User: The target is thiol reductase thioredoxin from Ruoffia.

Target sequence: MTAEENVFLEIVQDFTELSPTEADELLSNEEGTIVFIGRPTCPYCRKFAPKLHKVSTEHKVQVNFVNSEHPDYTDELKDFREKYGVPTVPGILYADGNDVKVRCDSSMTEEEIASFVEAS

Starting nanobody, numbered sequentially: QVQLQESGGGLVQSGGSLRLSCAASRNISDLLSVGWYRQAPGNQRELVASIFKSDRIHYVDSVKGRFTISRDIAENTVYLQMNSLNPEDTAVYYCKGLLYEDGIVTVYWGKGTQVTVSS

The predicted pose of the binder on its target:
Amino acid sequence: MTAEENVFLEIVQDFTELSPTEADELLSNEEGTIVFIGRPTCPYCRKFAPKLHKVSTEHKVQVNFVNSEHPDYTDELKDFREKYGVPTVPGILYADGNDVKVRCDSSMTEEEIASFVEAS
Amino acid sequence: QVQLQESGGGLVQSGGSLRLSCAASRNISDLLSVGWYRQAPGNQRELVASIFKSDRIHYVDSVKGRFTISRDIAENTVYLQMNSLNPEDTAVYYCKGLLYEDGIVTVYWGKGTQVTVSS
């Protein structure tokens, strides 16, 4: 485990880790749900996670985390990513009350992330 | 606040059965999900089975056909019936509850119950 991977793991410890099935239940049923899907071995995820963490802290919003390389959830991850249209990681998903929005873009700024999850 | 208390663990011979119980301190129909996780020494805690408020049930592949999760709302208890046990099922079994209120997910864990399967 590299130092960069350990930093990612420390960041996501402040998030609420869910299984893909738990995240699916929450996104499908609870308006305002934020889910970040990513993995420590992905450089783009390591770029995105600190920005999301800062938004979470500054706007006092809870982020739920799904580990895209969790060994116990291979089929569940596939089903989750197909259902919500998550072709790459990092992915951020937001339930706005009507739909679940998805954006897979590690270059999002903190302002873009805050706008996407309707934090302000 | 939710408290979860596991019971029903113990020592059983390979091929045997055990039934685990997870008693909740509040109405389990208020929880988004209740699940069973297990952790063997030196391993990460892993999902076994979950039952959701929507009545959706999920099992991991390694326990399908052998384990059954159920709940009794009147008893505020979730059960895990474990059949055809083998030594690889040896672990501490934890109950996990998810509560969703006012935009916040809160995770509750029980203290665990030991299951040991002898050959």

Every structure discussed here, and every gain, loss or tie in binding, is computed rather than measured.

The binder's Ile104, in CDR3, rests against the target's Gln62. Is I104R predicted to compromise binding?

Reply: Yes, severely. The variant has no reliable modelled pose. A long, charged side chain may suit this spot poorly, but there are no dependable contacts to confirm that.

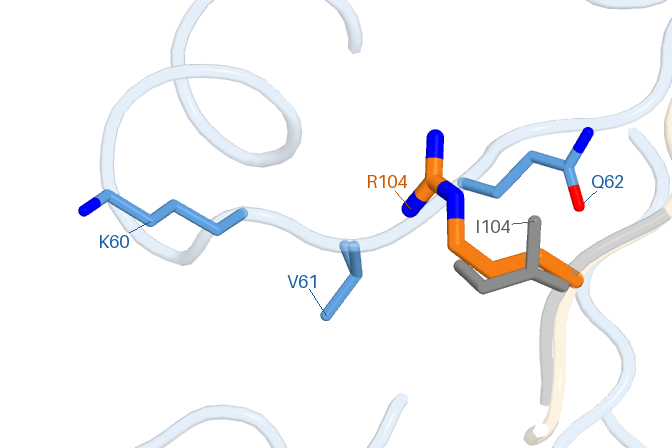
I104R near the target's Lys60, Val61 and Gln62, with the old side chain gray, the new one orange and target residues blue. The close-ups each come from a single predicted structure, whose polar contacts are dashed; the text follows the consensus of the predictions, so the two can differ.

User: Leu98, also in CDR3, packs against the target's Leu18 and Glu22. Does L98I weaken or strengthen the predicted grip?

Reply: It weakens it greatly, leaving the binder's placement uncertain. Isoleucine is just as hydrophobic but branches closer to the backbone, so shape probably matters here.

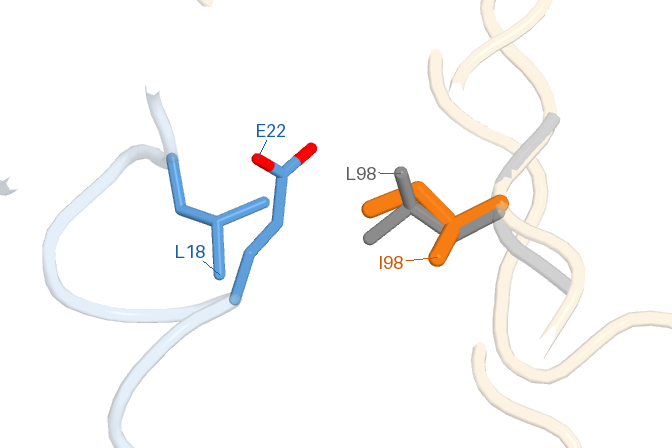
L98I beside the target's Leu18 and Glu22.

User: Back to Ile104 and its contact with the target's Gln62. True or false: I104Y costs some predicted binding.

Reply: False; predicted binding is about the same. Tyr104 keeps that contact and adds a hydrogen bond to the backbone of the target's Lys60. Bulk is evidently tolerated, but the starting design stays.

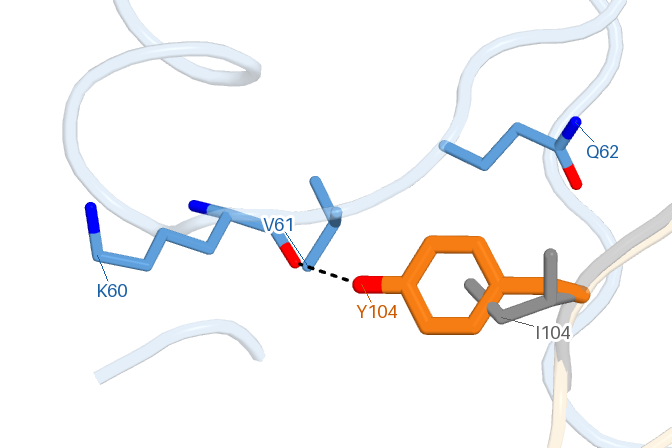
I104Y with the target's Lys60, Val61 and Gln62.

User: Ser33, in CDR1, only grazes the target's Glu22. Rank S33G against the starting design: which is predicted to bind more strongly?

Reply: The variant, which becomes the best design so far. Gly33 has no persistent target contact, while the binder's Arg56 gains packing against the target's Glu25. Removing the side chain may let neighbouring residues settle better.

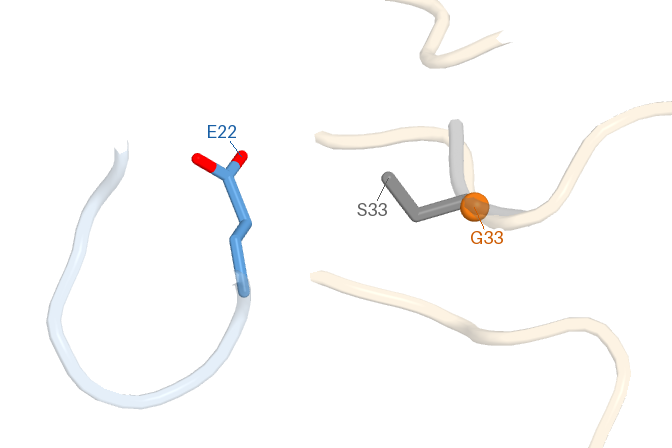
S33G near the target's Glu22.

User: Gly103, in CDR3, just brushes the target's Gln62. Pick the word for predicted binding with G103R added: stronger or weaker?

Reply: Stronger, so it is carried forward with S33G. Arg103 forms a salt bridge with the target's Glu31 and packs against its Gly32. Elsewhere, the binder's Leu32 gains packing on the target's Glu25 as Arg56 loses it. Reaching an acidic loop with a positive charge is the likely benefit.

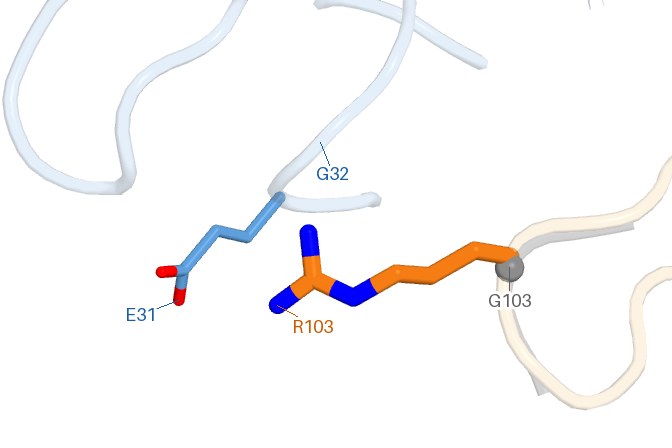
G103R with the target's Glu31 and Gly32.

User: Val105, in CDR3, touches the target's Thr16 and Leu26 and makes a backbone hydrogen bond to its Gln62. Is V105I expected to compromise binding relative to the best design so far?

Reply: Yes, it is expected to bind less well. Ile105 keeps the Leu26 contact and the hydrogen bond but loses Thr16. The site may be too snug for an extra carbon.

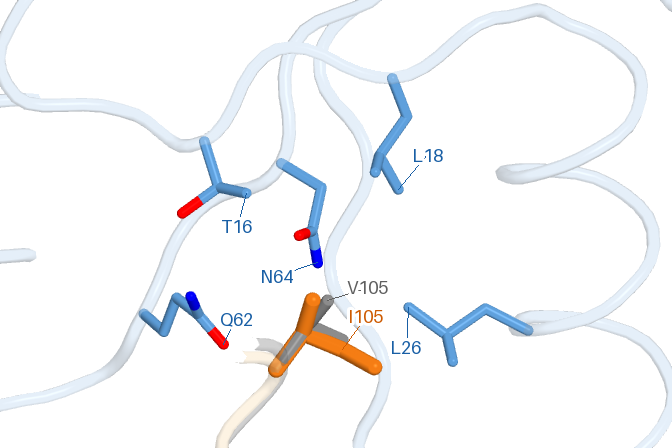
V105I among the target's Thr16, Leu18, Leu26, Gln62 and Asn64.

User: The binder's Arg103 pairs with the target's Glu31 and lies against its Gly32. Does R103P weaken or strengthen the modelled grip?

Reply: It weakens it sharply. Pro103 loses both contacts and only skims the target's Gln62. Besides removing the charge, proline restricts the backbone, which may distort CDR3.

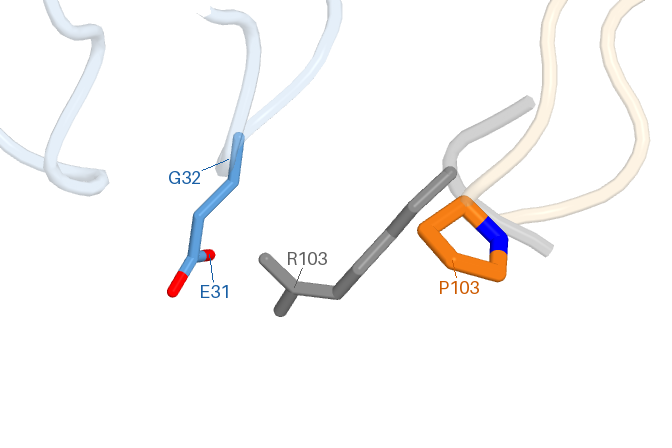
R103P near the target's Glu31 and Gly32.

User: The binder's Val105 sits against the target's Thr16 and Leu26, with its backbone bonded to Gln62. True or false: V105E would cost predicted binding.

Reply: True, a great deal, and no trustworthy pose emerges. A carboxylate is probably unwelcome against a leucine on an already acidic surface.

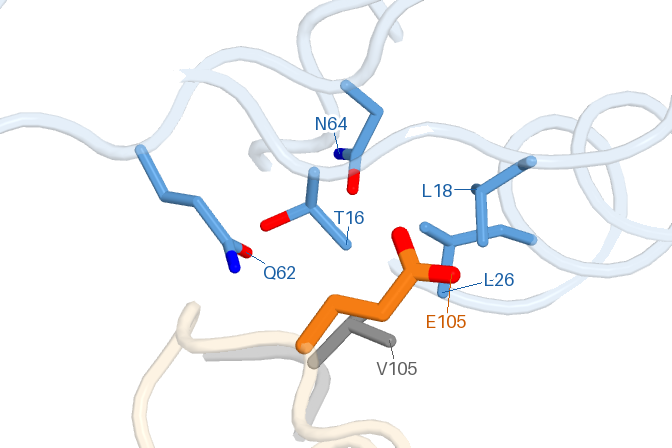
V105E laid onto the earlier design's pose, among the target's Thr16, Leu18, Leu26, Gln62 and Asn64.

User: Phe52, in CDR2, lies across Thr21, Glu22 and Glu25 of a target helix. How does F52K rank against the best design so far?

Reply: The best design so far is predicted to bind far more strongly, and the variant cannot be placed with confidence. Lysine complements the glutamates in charge, but apparently cannot replace the ring's broad packing surface.

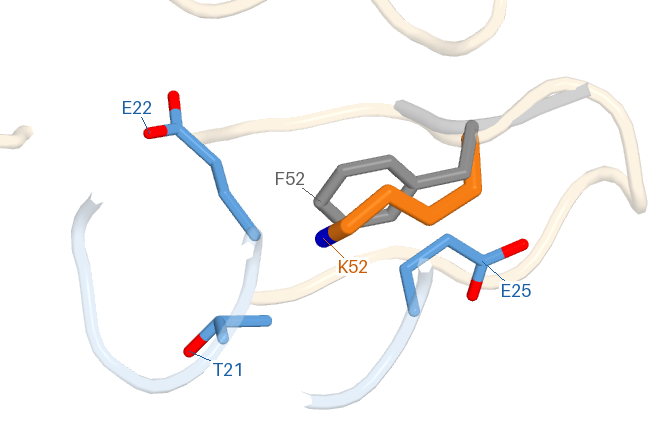
F52K laid onto the earlier design's pose, beside the target's Thr21, Glu22 and Glu25.

User: Lys96, in CDR3, packs against the target's Glu22 and forms a salt bridge with it. Is predicted binding stronger or weaker with K96H?

Reply: Much weaker. His96 makes only a hydrogen bond to Glu22. Histidine is shorter and mostly uncharged at neutral pH, so it probably leaves that carboxylate poorly compensated.

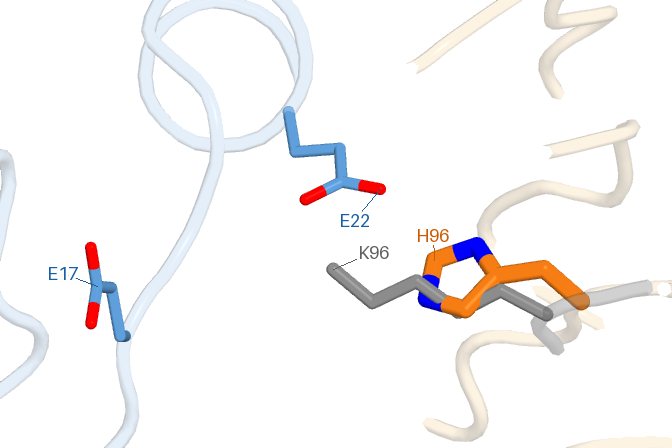
K96H with the target's Glu17 and Glu22.

User: Arg56, in CDR2, forms salt bridges with the target's Asp24 and Glu25. Does R56W compromise predicted binding?

Reply: Yes, heavily. Trp56 packs against the target's Thr21, Asp24 and Glu25, and the binder's Ser54 gains a backbone hydrogen bond to Glu25, but the salt bridges are gone. Charge seems to matter more than packing here.

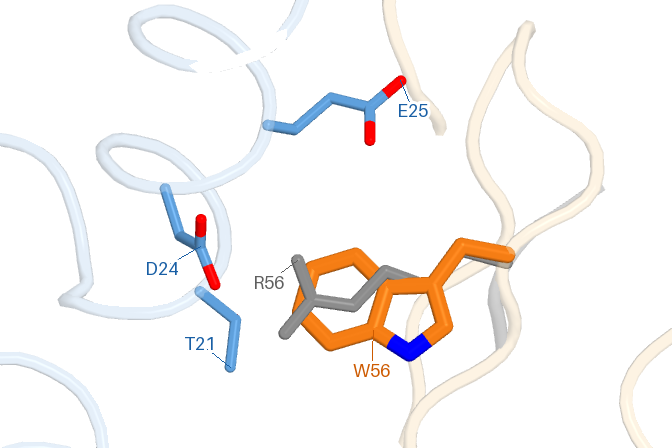
R56W against the target's Thr21, Asp24 and Glu25.

User: Tyr100, in CDR3, contacts the target's Leu26 and Glu30 and hydrogen-bonds to the backbone of its Glu31. Should Y100F weaken or strengthen the computed grip?

Reply: It is predicted to strengthen it, and joins S33G/G103R in the best design so far. Phe100 gives up the hydrogen bond, keeps Leu26 and Glu30, and adds the target's Thr33. Without the hydroxyl, the ring may seat more closely.

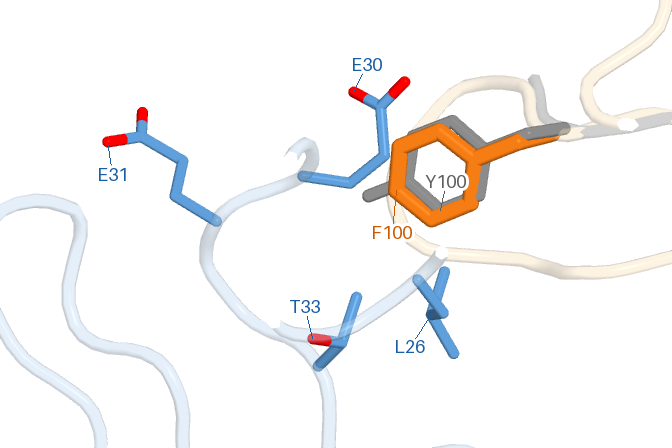
Y100F with the target's Leu26, Glu30, Glu31 and Thr33.

User: The binder's Phe52 still covers the target's Thr21, Glu22 and Glu25. True or false: F52N is expected to cost binding.

Reply: True, and the predicted loss is large. Asn52 hardly reaches Thr21 and Glu25. The binder's Tyr37 loses its hydrogen bond to Glu22, its His58 shifts from the target's Thr21 to Tyr73, and its Val60 meets the target's Asp72. This rearrangement suggests the ring helps seat the whole binder.

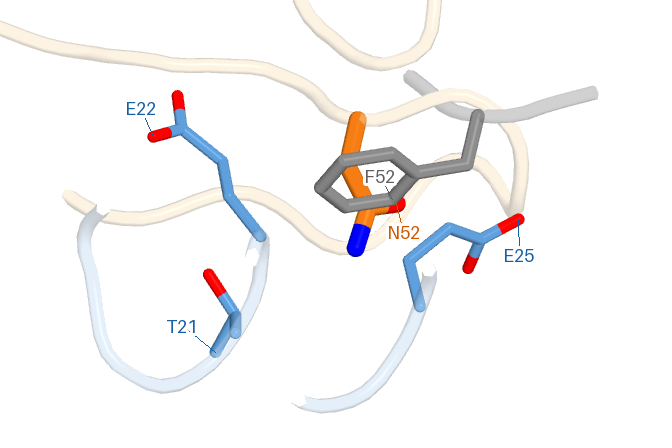
F52N beside the target's Thr21, Glu22 and Glu25.

User: The binder's Val105 now touches the target's Leu26 and keeps its backbone bond to Gln62. Which is predicted to bind more strongly, V105G or the best design so far?

Reply: The best design so far, by a wide margin; the variant has no dependable pose. Glycine removes the hydrophobic contact and probably loosens the backbone. Together with the isoleucine and glutamate results, this suggests a close fit for valine.

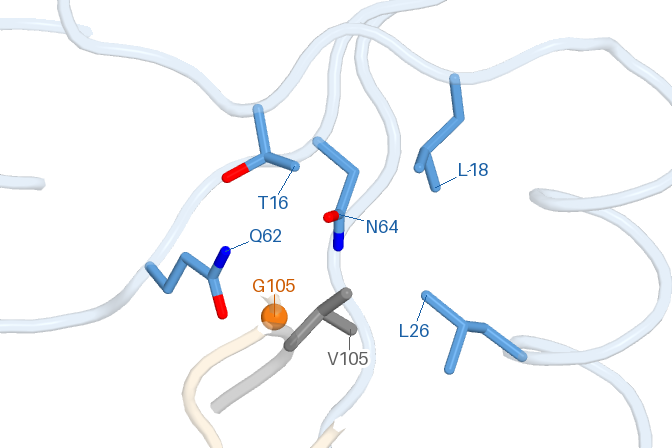
V105G among the target's Thr16, Leu18, Leu26, Gln62 and Asn64.

User: The binder's Ile104 leans on the target's Gln62. Stronger or weaker: what is the prediction for I104L?

Reply: Far weaker, although Leu104 still touches Gln62. The binder's Phe100 loses the target's Thr33, its Arg103 loses the target's Gly32, and its Glu46 comes against the target's like-charged Asp72. The binder may have shifted, but the contacts don't explain why tyrosine is tolerated here and leucine is not.

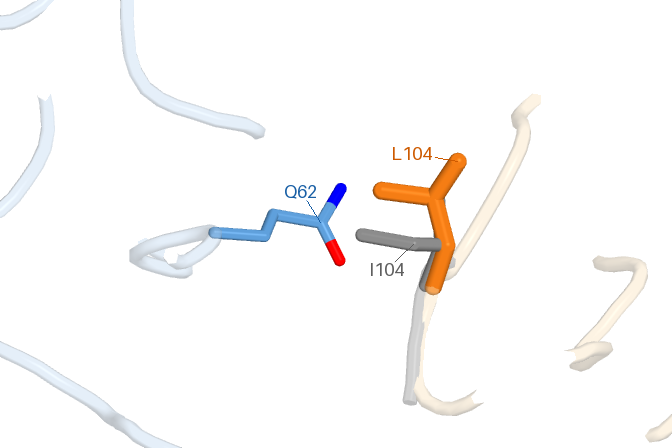
I104L next to the target's Gln62.

User: Leu32, in CDR1, packs against the target's Glu25 and Leu26. Does L32R compromise predicted binding?

Reply: No, it roughly matches the best design so far and is not kept. Arg32 retains both contacts, reaches the target's Asn29 and Glu30, and forms salt bridges with Glu25 and Glu30. However, the binder's Phe100 and Arg103 lose the target's Thr33 and Gly32, respectively, which may cancel the gain.

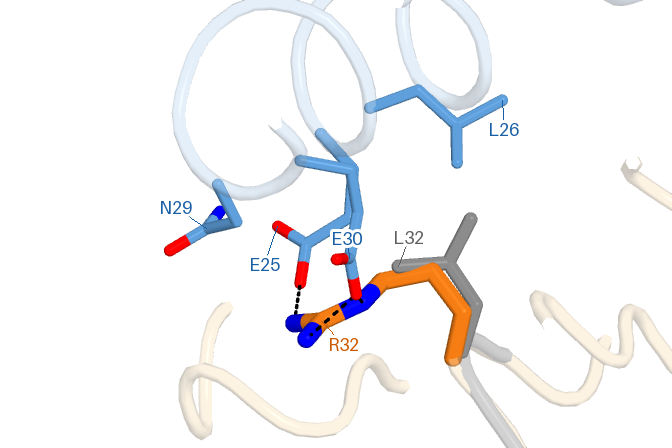
L32R with the target's Glu25, Leu26, Asn29 and Glu30.

User: Which design is best overall, and what does this target want from a binder?

Reply: S33G/Y100F/G103R, which has a confidently modelled interface and is predicted to bind far better than the start.

Final sequence: QVQLQESGGGLVQSGGSLRLSCAASRNISDLLGVGWYRQAPGNQRELVASIFKSDRIHYVDSVKGRFTISRDIAENTVYLQMNSLNPEDTAVYYCKGLLFEDRIVTVYWGKGTQVTVSS

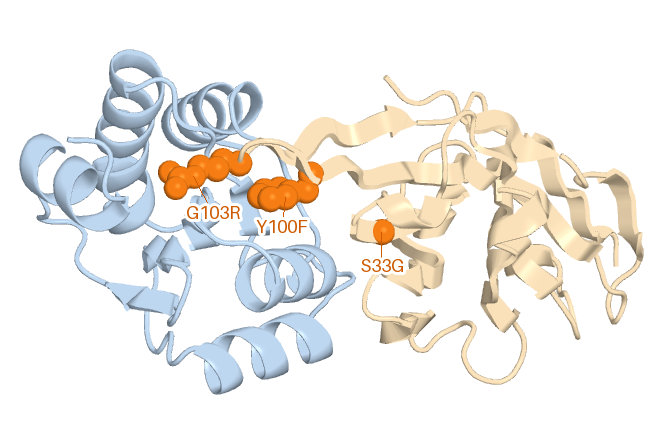
The final complex, with the target pale blue, the binder pale orange and the side chains that differ from the start as orange spheres.

The predictions favor a binder that meets the target's acidic helix, around Glu22 to Leu26, with both positive charge and well-fitted hydrophobic side chains. On the binder, Lys96 pairs with the target's Glu22, and Arg56 with its Asp24. Arginine is also favored at binder position 103, though the final model shows it packing against the target's Gly32 without the earlier Glu31 salt bridge.

For packing, the predictions favor the binder's Phe52 across the helix, Leu98 against the target's Glu22, and Phe100 and Val105 against its Leu26. Binder position 33 does better as glycine than serine, position 32 accepts leucine or arginine, and position 104 accepts isoleucine or tyrosine.

They argue against removing the charges at binder positions 56 and 96, trading Phe52 for a polar side chain, or placing proline at 103, arginine at 104, or glutamate or glycine at 105. Even conservative substitutions need caution: L98I, I104L and V105I all lower predicted binding.